# A nanobody against ribosome-binding factor A

The starting design is a nanobody that meets bacterial ribosome-binding factor A with its CDR loops and one face of its framework. A computational model supplies every structure and binding change described here; nothing is measured.

The target: MTHEEIKRHRTESILKEIIPEALGSLSDERINGLTVTDVICSKGRSDAKVYLDKSFLTPKEQGEALRQLRTVAGYIQNHCKQTEGWFKAPRFVFEFDEQPEHQSKMEDLFKQIASRNKGEENSDES

The starting nanobody: QVQLQESGGGLVQAGGSLRLSCAASGRDISGFTVGWFRQAPGKEREFVAAIRPKSSFTNYADSVKGRFTISRDNAKNTVYLQMNSLKPEDTAVYYCAAKEPNTGGSDSNYWGQGTQVTVSS

Numbering runs sequentially along each chain, with no antibody scheme. The binder's T33, F37, F47, A50 and K99 gather around F56, on a target loop. The binder's R45, Y95 and W111 lie against a target helix at F110, and R45 forms a salt bridge with the target's E107.

## The F56 pocket and the target's strand

Step 1 changes V to Y at position 34 and A to Y at position 97. The predicted effect is weaker engagement than the starting design. Both original residues just graze the target's F56. The variant cannot be placed reliably, but tyrosine may be too bulky for one or both sites.

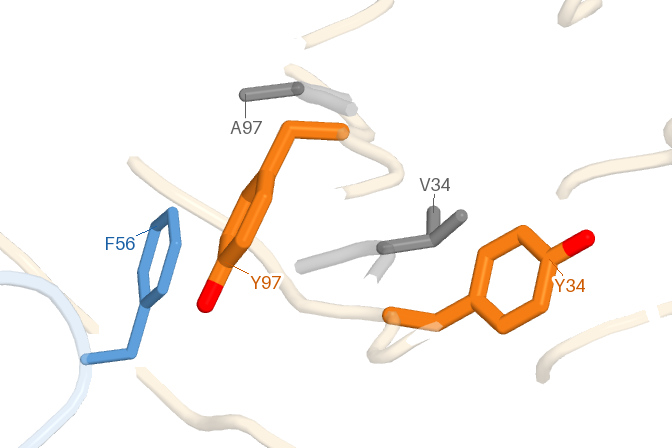
V to Y at 34 and A to Y at 97 near the target's F56, with old side chains gray, new ones orange and target residues blue. Throughout, dashed lines are the polar contacts of just the one model drawn; some don't hold up in repeat predictions, and the text doesn't count them.

Step 2 changes P to A at position 53 and G to Y at position 104. The model says this strengthens the interface, and both replacements carry forward. Position 53, in CDR2, has no steady contact either way. In CDR3, the glycine only skimmed the target's V36 and T37, whereas Y104 lies across K16, V36, T37 and D38 and hydrogen bonds to K16. The binder's T103 and G105 also gain backbone hydrogen bonds with the target's V36. The ring covering this strand is the likelier source of the gain.

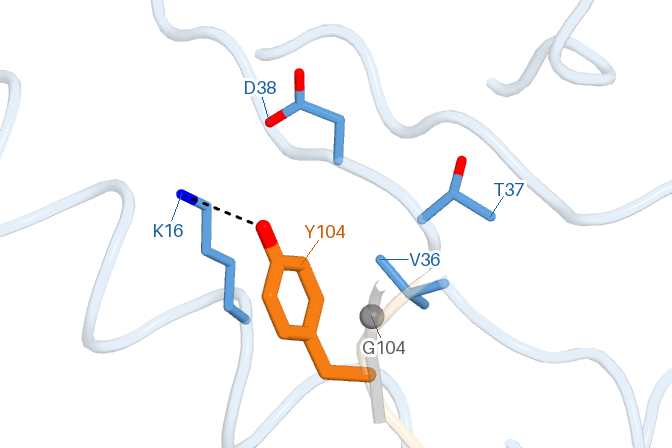
G to Y at 104, with the target's K16, V36, T37 and D38.

Step 3 changes G to D at position 35 and S to N at position 55. With these applied, binding is predicted to fall far below the best design so far. G35 sits at the edge of the target's F56, and the binder's S55 hydrogen bonds to the target's E29. No dependable pose emerges, though burying a charge beside an aromatic ring could be costly.

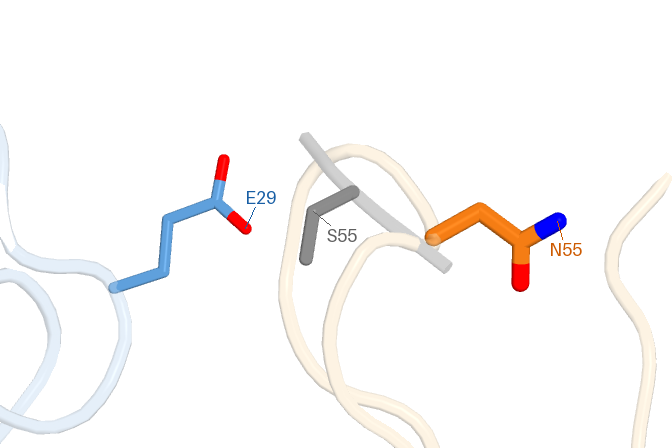
S to N at 55, overlaid on the earlier pose beside the target's E29.

Step 4 changes N to L at position 59 and Y to F at position 104. Modelled engagement is reduced. N59 hydrogen bonds to the target's E61 and Y104 to its K16, and neither new side chain can do that. Either loss could matter, but the variant's placement is uncertain.

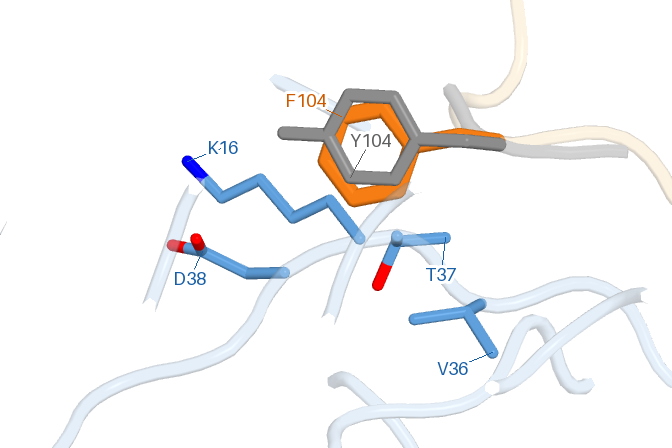
Y to F at 104, with the target's K16, V36, T37 and D38.

Step 5 changes N to D at position 102 and G to A at position 105. The model says the interface weakens. N102 hydrogen bonds to the target's backbone at P20 and N32, while G105 pairs with the backbone of V36. Aspartate lacks asparagine's donor group, and a methyl might crowd the pairing; without a trustworthy pose, both remain guesses.

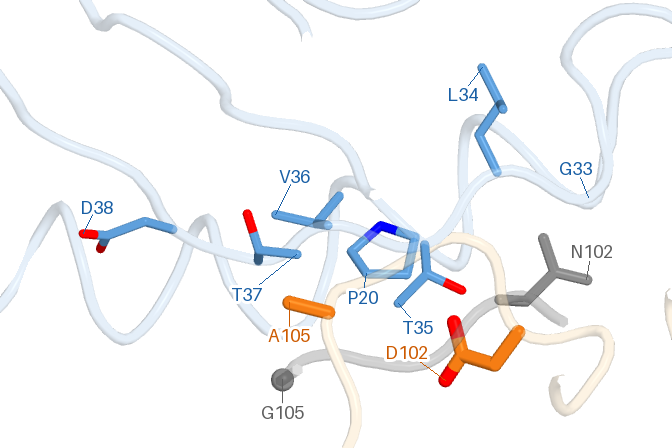
N to D at 102 and G to A at 105, overlaid on the earlier pose near the target's P20 and G33 through D38.

## CDR3 and the neighboring loops

Step 6 changes F to Y at position 57 and S to Y at position 106. Binding is expected to go up, and both replacements are kept. The ring at 57 trades contact with the target's E29 for R30. The serine at 106 had no steady partner, but tyrosine reaches the target's T37, D53, H102 and M106 and hydrogen bonds to D97. Bridging strand, loops and helix plausibly outweighs the loss of the binder's T103 backbone bond.

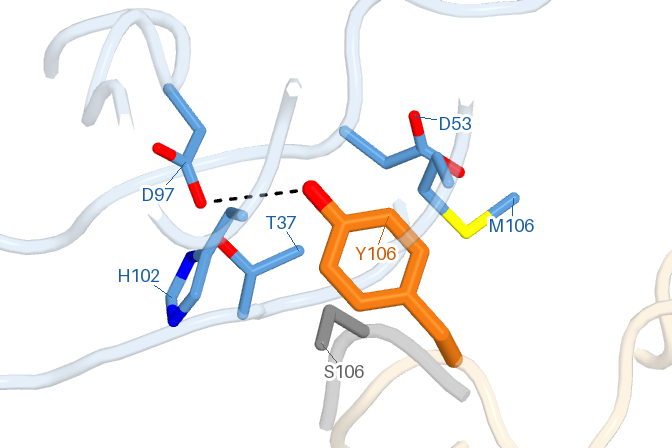
S to Y at 106, among the target's T37, D53, D97, H102 and M106.

Step 7 changes K to H at position 99 and Y to S at position 106. Predicted engagement drops sharply relative to the best design so far. Histidine keeps the lysine's contacts with the target's T35 and F56 and adds a hydrogen bond to T35. Serine gives up everything the tyrosine held and only brushes the target's K105, which makes it the main suspect.

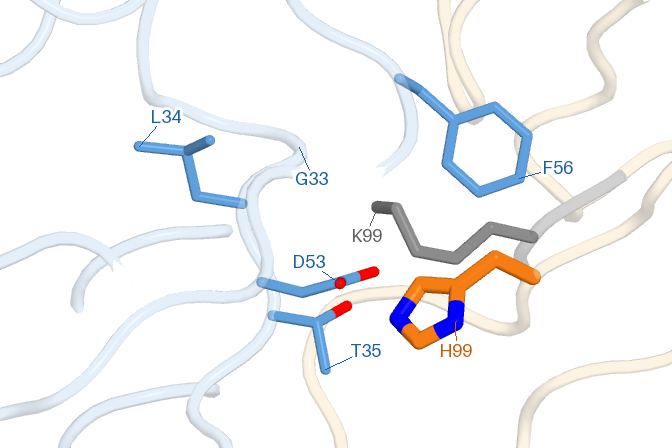
K to H at 99, with the target's G33, T35, D53 and F56.

Step 8 changes Y to G at position 104 and Y to H at position 106. The model says the interface becomes much weaker. Glycine keeps only a faint touch on the target's K16 and V36, and histidine finds no lasting contact. Although aromatic, histidine is shorter and more polar than tyrosine, and it does not fill the same site here.

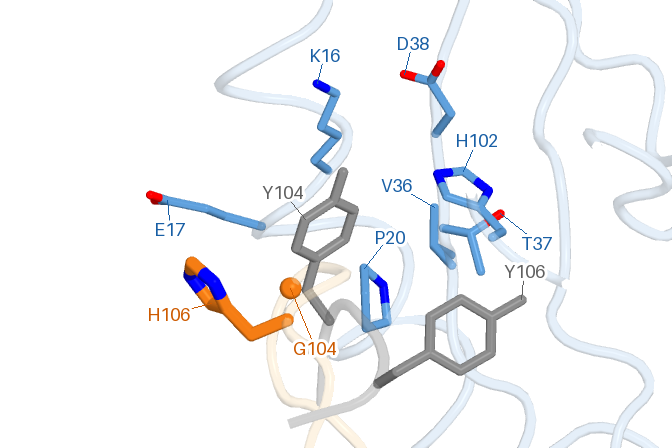
Y to G at 104 and Y to H at 106, near the target's K16, V36, T37, D38 and H102.

Step 9 changes T to E at position 33 and S to G at position 55. Binding is predicted to stay about flat, and neither replacement is kept. Glutamate rests against the target's F56 as threonine did, and the binder's position 55 has little contact before or after. The binder's K54 loses the target's E29 and its A97 loses F56, with little apparent cost.

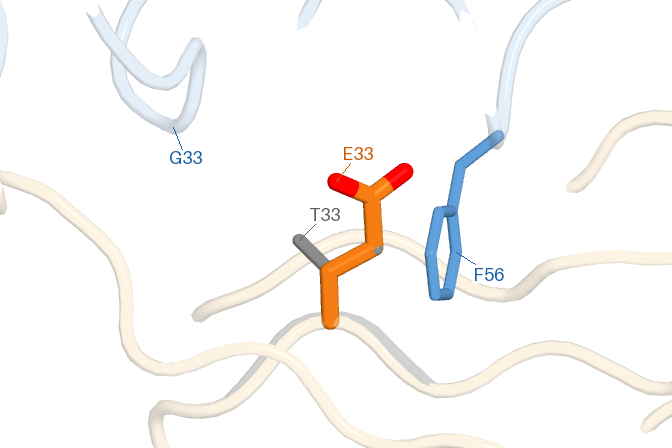
T to E at 33, beside the target's G33 and F56.

Step 10 changes Y to F at position 106 and N to S at position 109. Computed engagement is greatly reduced. Phenylalanine lacks the hydroxyl that bonds to the target's D97, while N109 had only glancing contact with the target's D53 and M106. The hydroxyl is a tempting explanation, but there is no reliable pose to check it against.

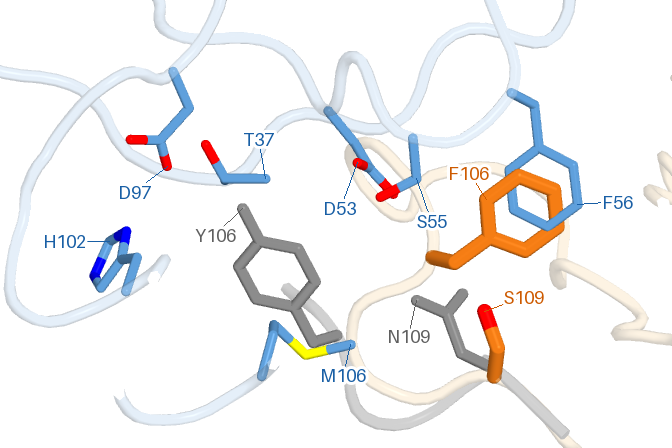
Y to F at 106 and N to S at 109, overlaid on the earlier pose near the target's T37, D53, D97 and M106.

Step 11 changes K to R at position 99 and N to R at position 102. The model says this strengthens the interface, and the pair joins the best design so far. R99 stays against the target's T35 and F56 and adds a hydrogen bond to the backbone of G33. R102 exchanges the asparagine's backbone bonds for a salt bridge with the target's E21 and a hydrogen bond to the backbone of G24. Arginine's long reach and donor-rich tip suit carbonyls and acids, so either replacement could contribute.

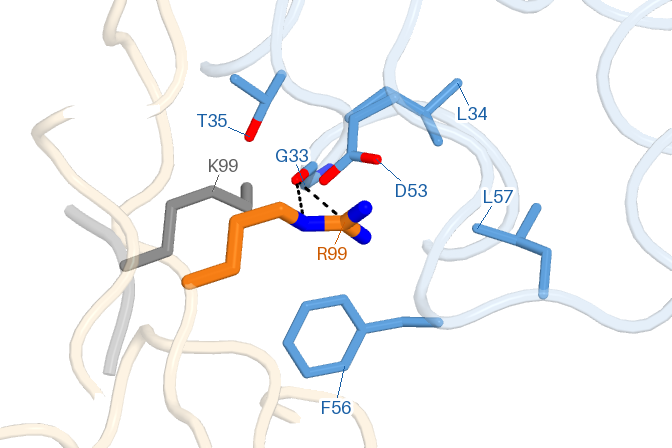
K to R at 99, with the target's G33, T35, D53 and F56.

## CDR2 and the contacts along CDR3

Step 12 changes A to E at position 53 and Y to W at position 104. Binding is expected to go down steeply. The alanine grazed the target's E29, and glutamate finds no steady partner. Tryptophan retains the target's K16 and V36 but loses D38 and T37, including the hydrogen bond Y104 by now makes to the T37 backbone. The pose shifts, and the binder's Y106 leaves the target's D53, suggesting that the larger ring fits poorly.

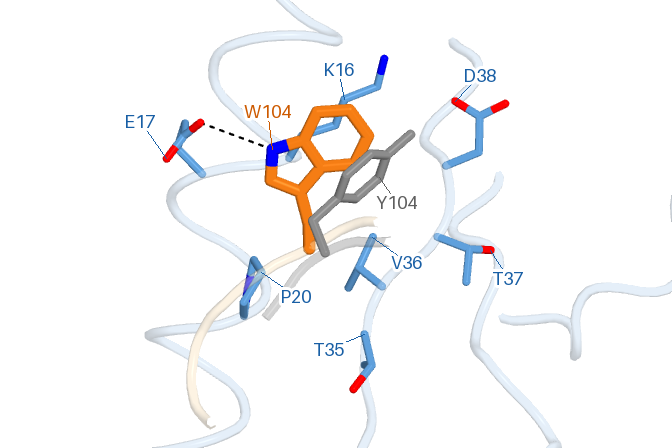
Y to W at 104, with the target's K16, V36, T37 and D38.

Step 13 changes R to Q at position 52 and A to I at position 97. Predicted engagement is far lower. R52 only skims the target's E29, R30 and L57, while the binder's A97 sits against F56. The pose is unresolved, but crowding at 97 would fit both this result and the tyrosine in step 1.

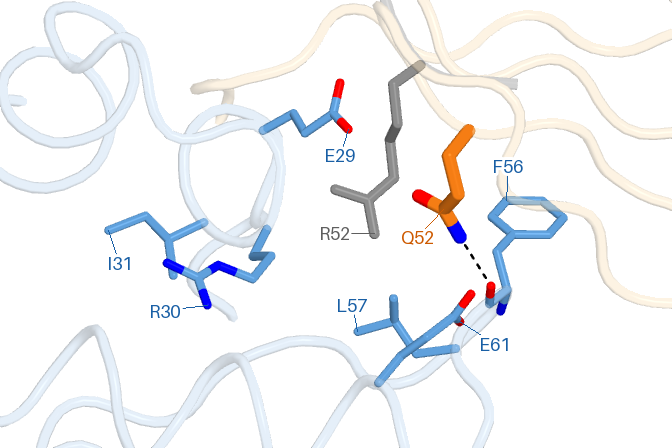
R to Q at 52, near the target's E29, R30 and L57.

Step 14 changes R to Y at position 52 and Y to F at position 106. The model says the interface weakens greatly. Position 52 remains marginal in its contacts. F106 holds the target's T37 and M106 but loses D53, H102 and the hydrogen bond to D97. Together with step 10, this suggests the hydroxyl helps seat the ring, although neither step tests it alone.

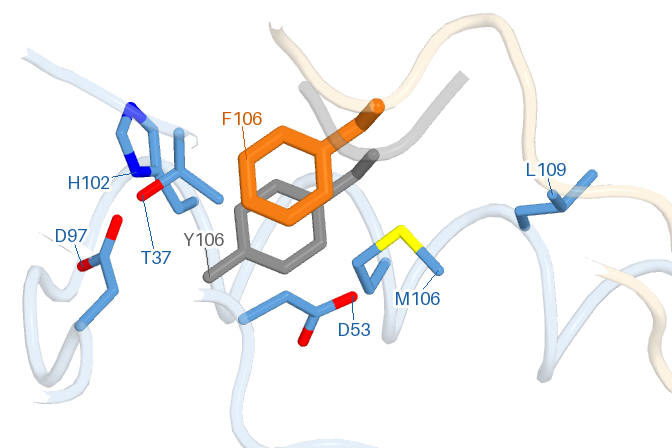
Y to F at 106, among the target's T37, D53, D97, H102 and M106.

Step 15 changes A to V at position 53 and Y to I at position 104. Binding is predicted to drop a long way. The alanine hardly meets the target, whereas Y104 spans the target's K16 and strand. No convincing pose is found, but branched isoleucine offers neither a flat ring nor a hydroxyl.

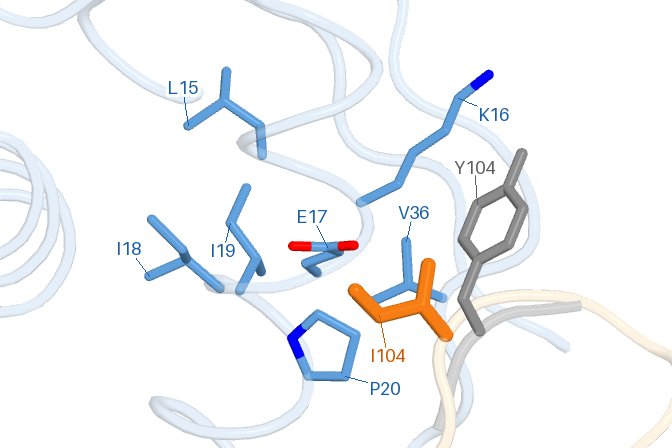
Y to I at 104, overlaid on the earlier pose near the target's K16, P20 and V36.

Step 16 changes T to N at position 33 and Y to G at position 106. Modelled engagement falls heavily. N33 keeps the target's F56 and adds a hydrogen bond to the backbone of G33, but glycine leaves the tyrosine's site empty. The binder's R102 also loses its salt bridge and Y104 its hydrogen bond, so Y106 may help hold the rest of CDR3 in place.

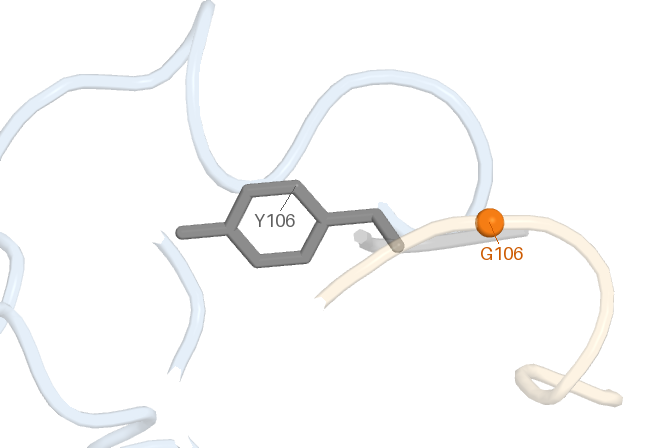
Y to G at 106, with the old binder overlaid on the new pose and no target residue near enough to draw.

Step 17 changes E to K at position 100 and Y to R at position 104. The model says this leaves a much weaker interface. E100 only brushes the target's T35, while Y104 lies against its K16, where an arginine could meet repulsion. The variant's placement is too uncertain to confirm that.

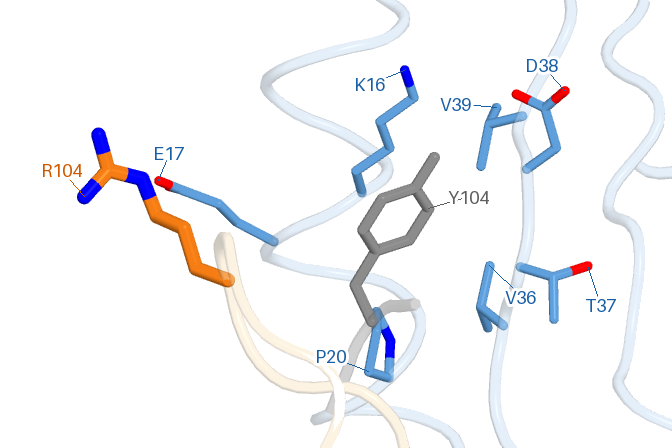
Y to R at 104, overlaid on the earlier pose near the target's K16, V36, T37 and D38.

Step 18 changes R to V at position 102 and Y to N at position 106. Binding is expected to fall substantially. Valine loses the target's E21 and G24, and asparagine abandons the tyrosine's site for a light touch on the target's K105. The pose shifts, and the binder's Y104 loses V36 and its bond to T37. New contacts with the target's M106 and F110 apparently do not compensate.

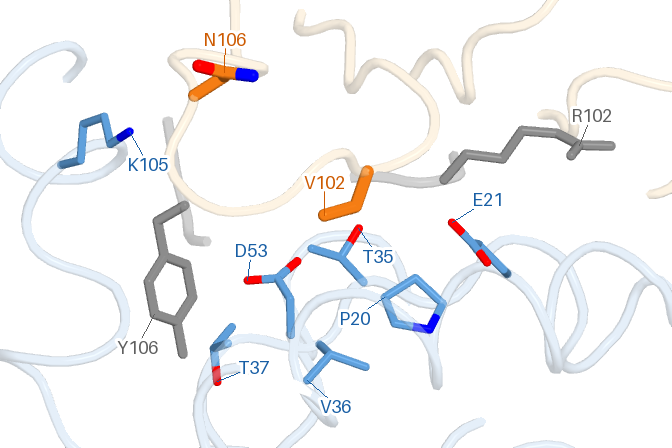
R to V at 102 and Y to N at 106, near the target's P20, E21, T37, D53 and K105.

## The whole interface

The best design overall comes from step 11 and carries A53, Y57, R99, R102, Y104 and Y106. It is predicted to bind far better than the start, with moderate confidence in the modelled interface.

Its sequence: QVQLQESGGGLVQAGGSLRLSCAASGRDISGFTVGWFRQAPGKEREFVAAIRAKSSYTNYADSVKGRFTISRDNAKNTVYLQMNSLKPEDTAVYYCAAREPRTYGYDSNYWGQGTQVTVSS

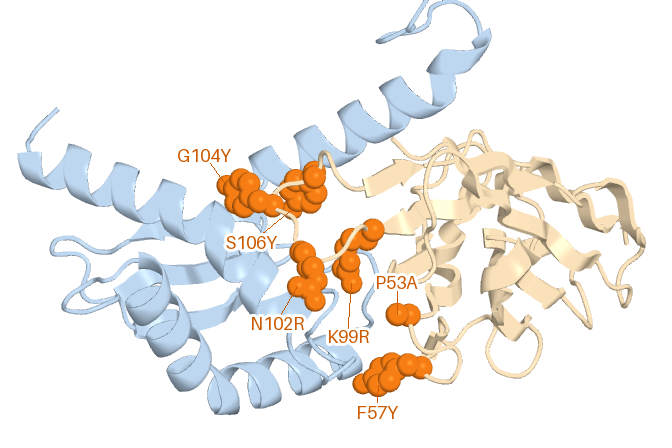
The final complex, with the target pale blue, the binder pale orange and side chains that differ from the start as orange spheres.

The predictions favor tyrosines at binder positions 104 and 106. Y104 covers the target's K16 and V36 through D38, while Y106 fits among T37, D53, H102 and M106 and bonds to D97. Every variant replacing either one fares worse, even with another aromatic, though always alongside a second replacement. Between them, the binder's G105 pairs with the target's backbone.

They also favor long hydrogen-bond donors nearby, with the binder's R99 reaching the target's G33 backbone and R102 reaching E21. The target's F56 stays enclosed by the binder's F37, F47 and small A50 and A97, and its F110 stays covered by R45, Y95 and W111. The binder's N59 supplies a polar partner for the target's E61.

Binder positions 33 and 55 appear to tolerate some change. The predictions argue, more tentatively, against bulk at 34 and 97 or a charge at 35, and most consistently against giving up the ring and hydroxyl at 104 or 106.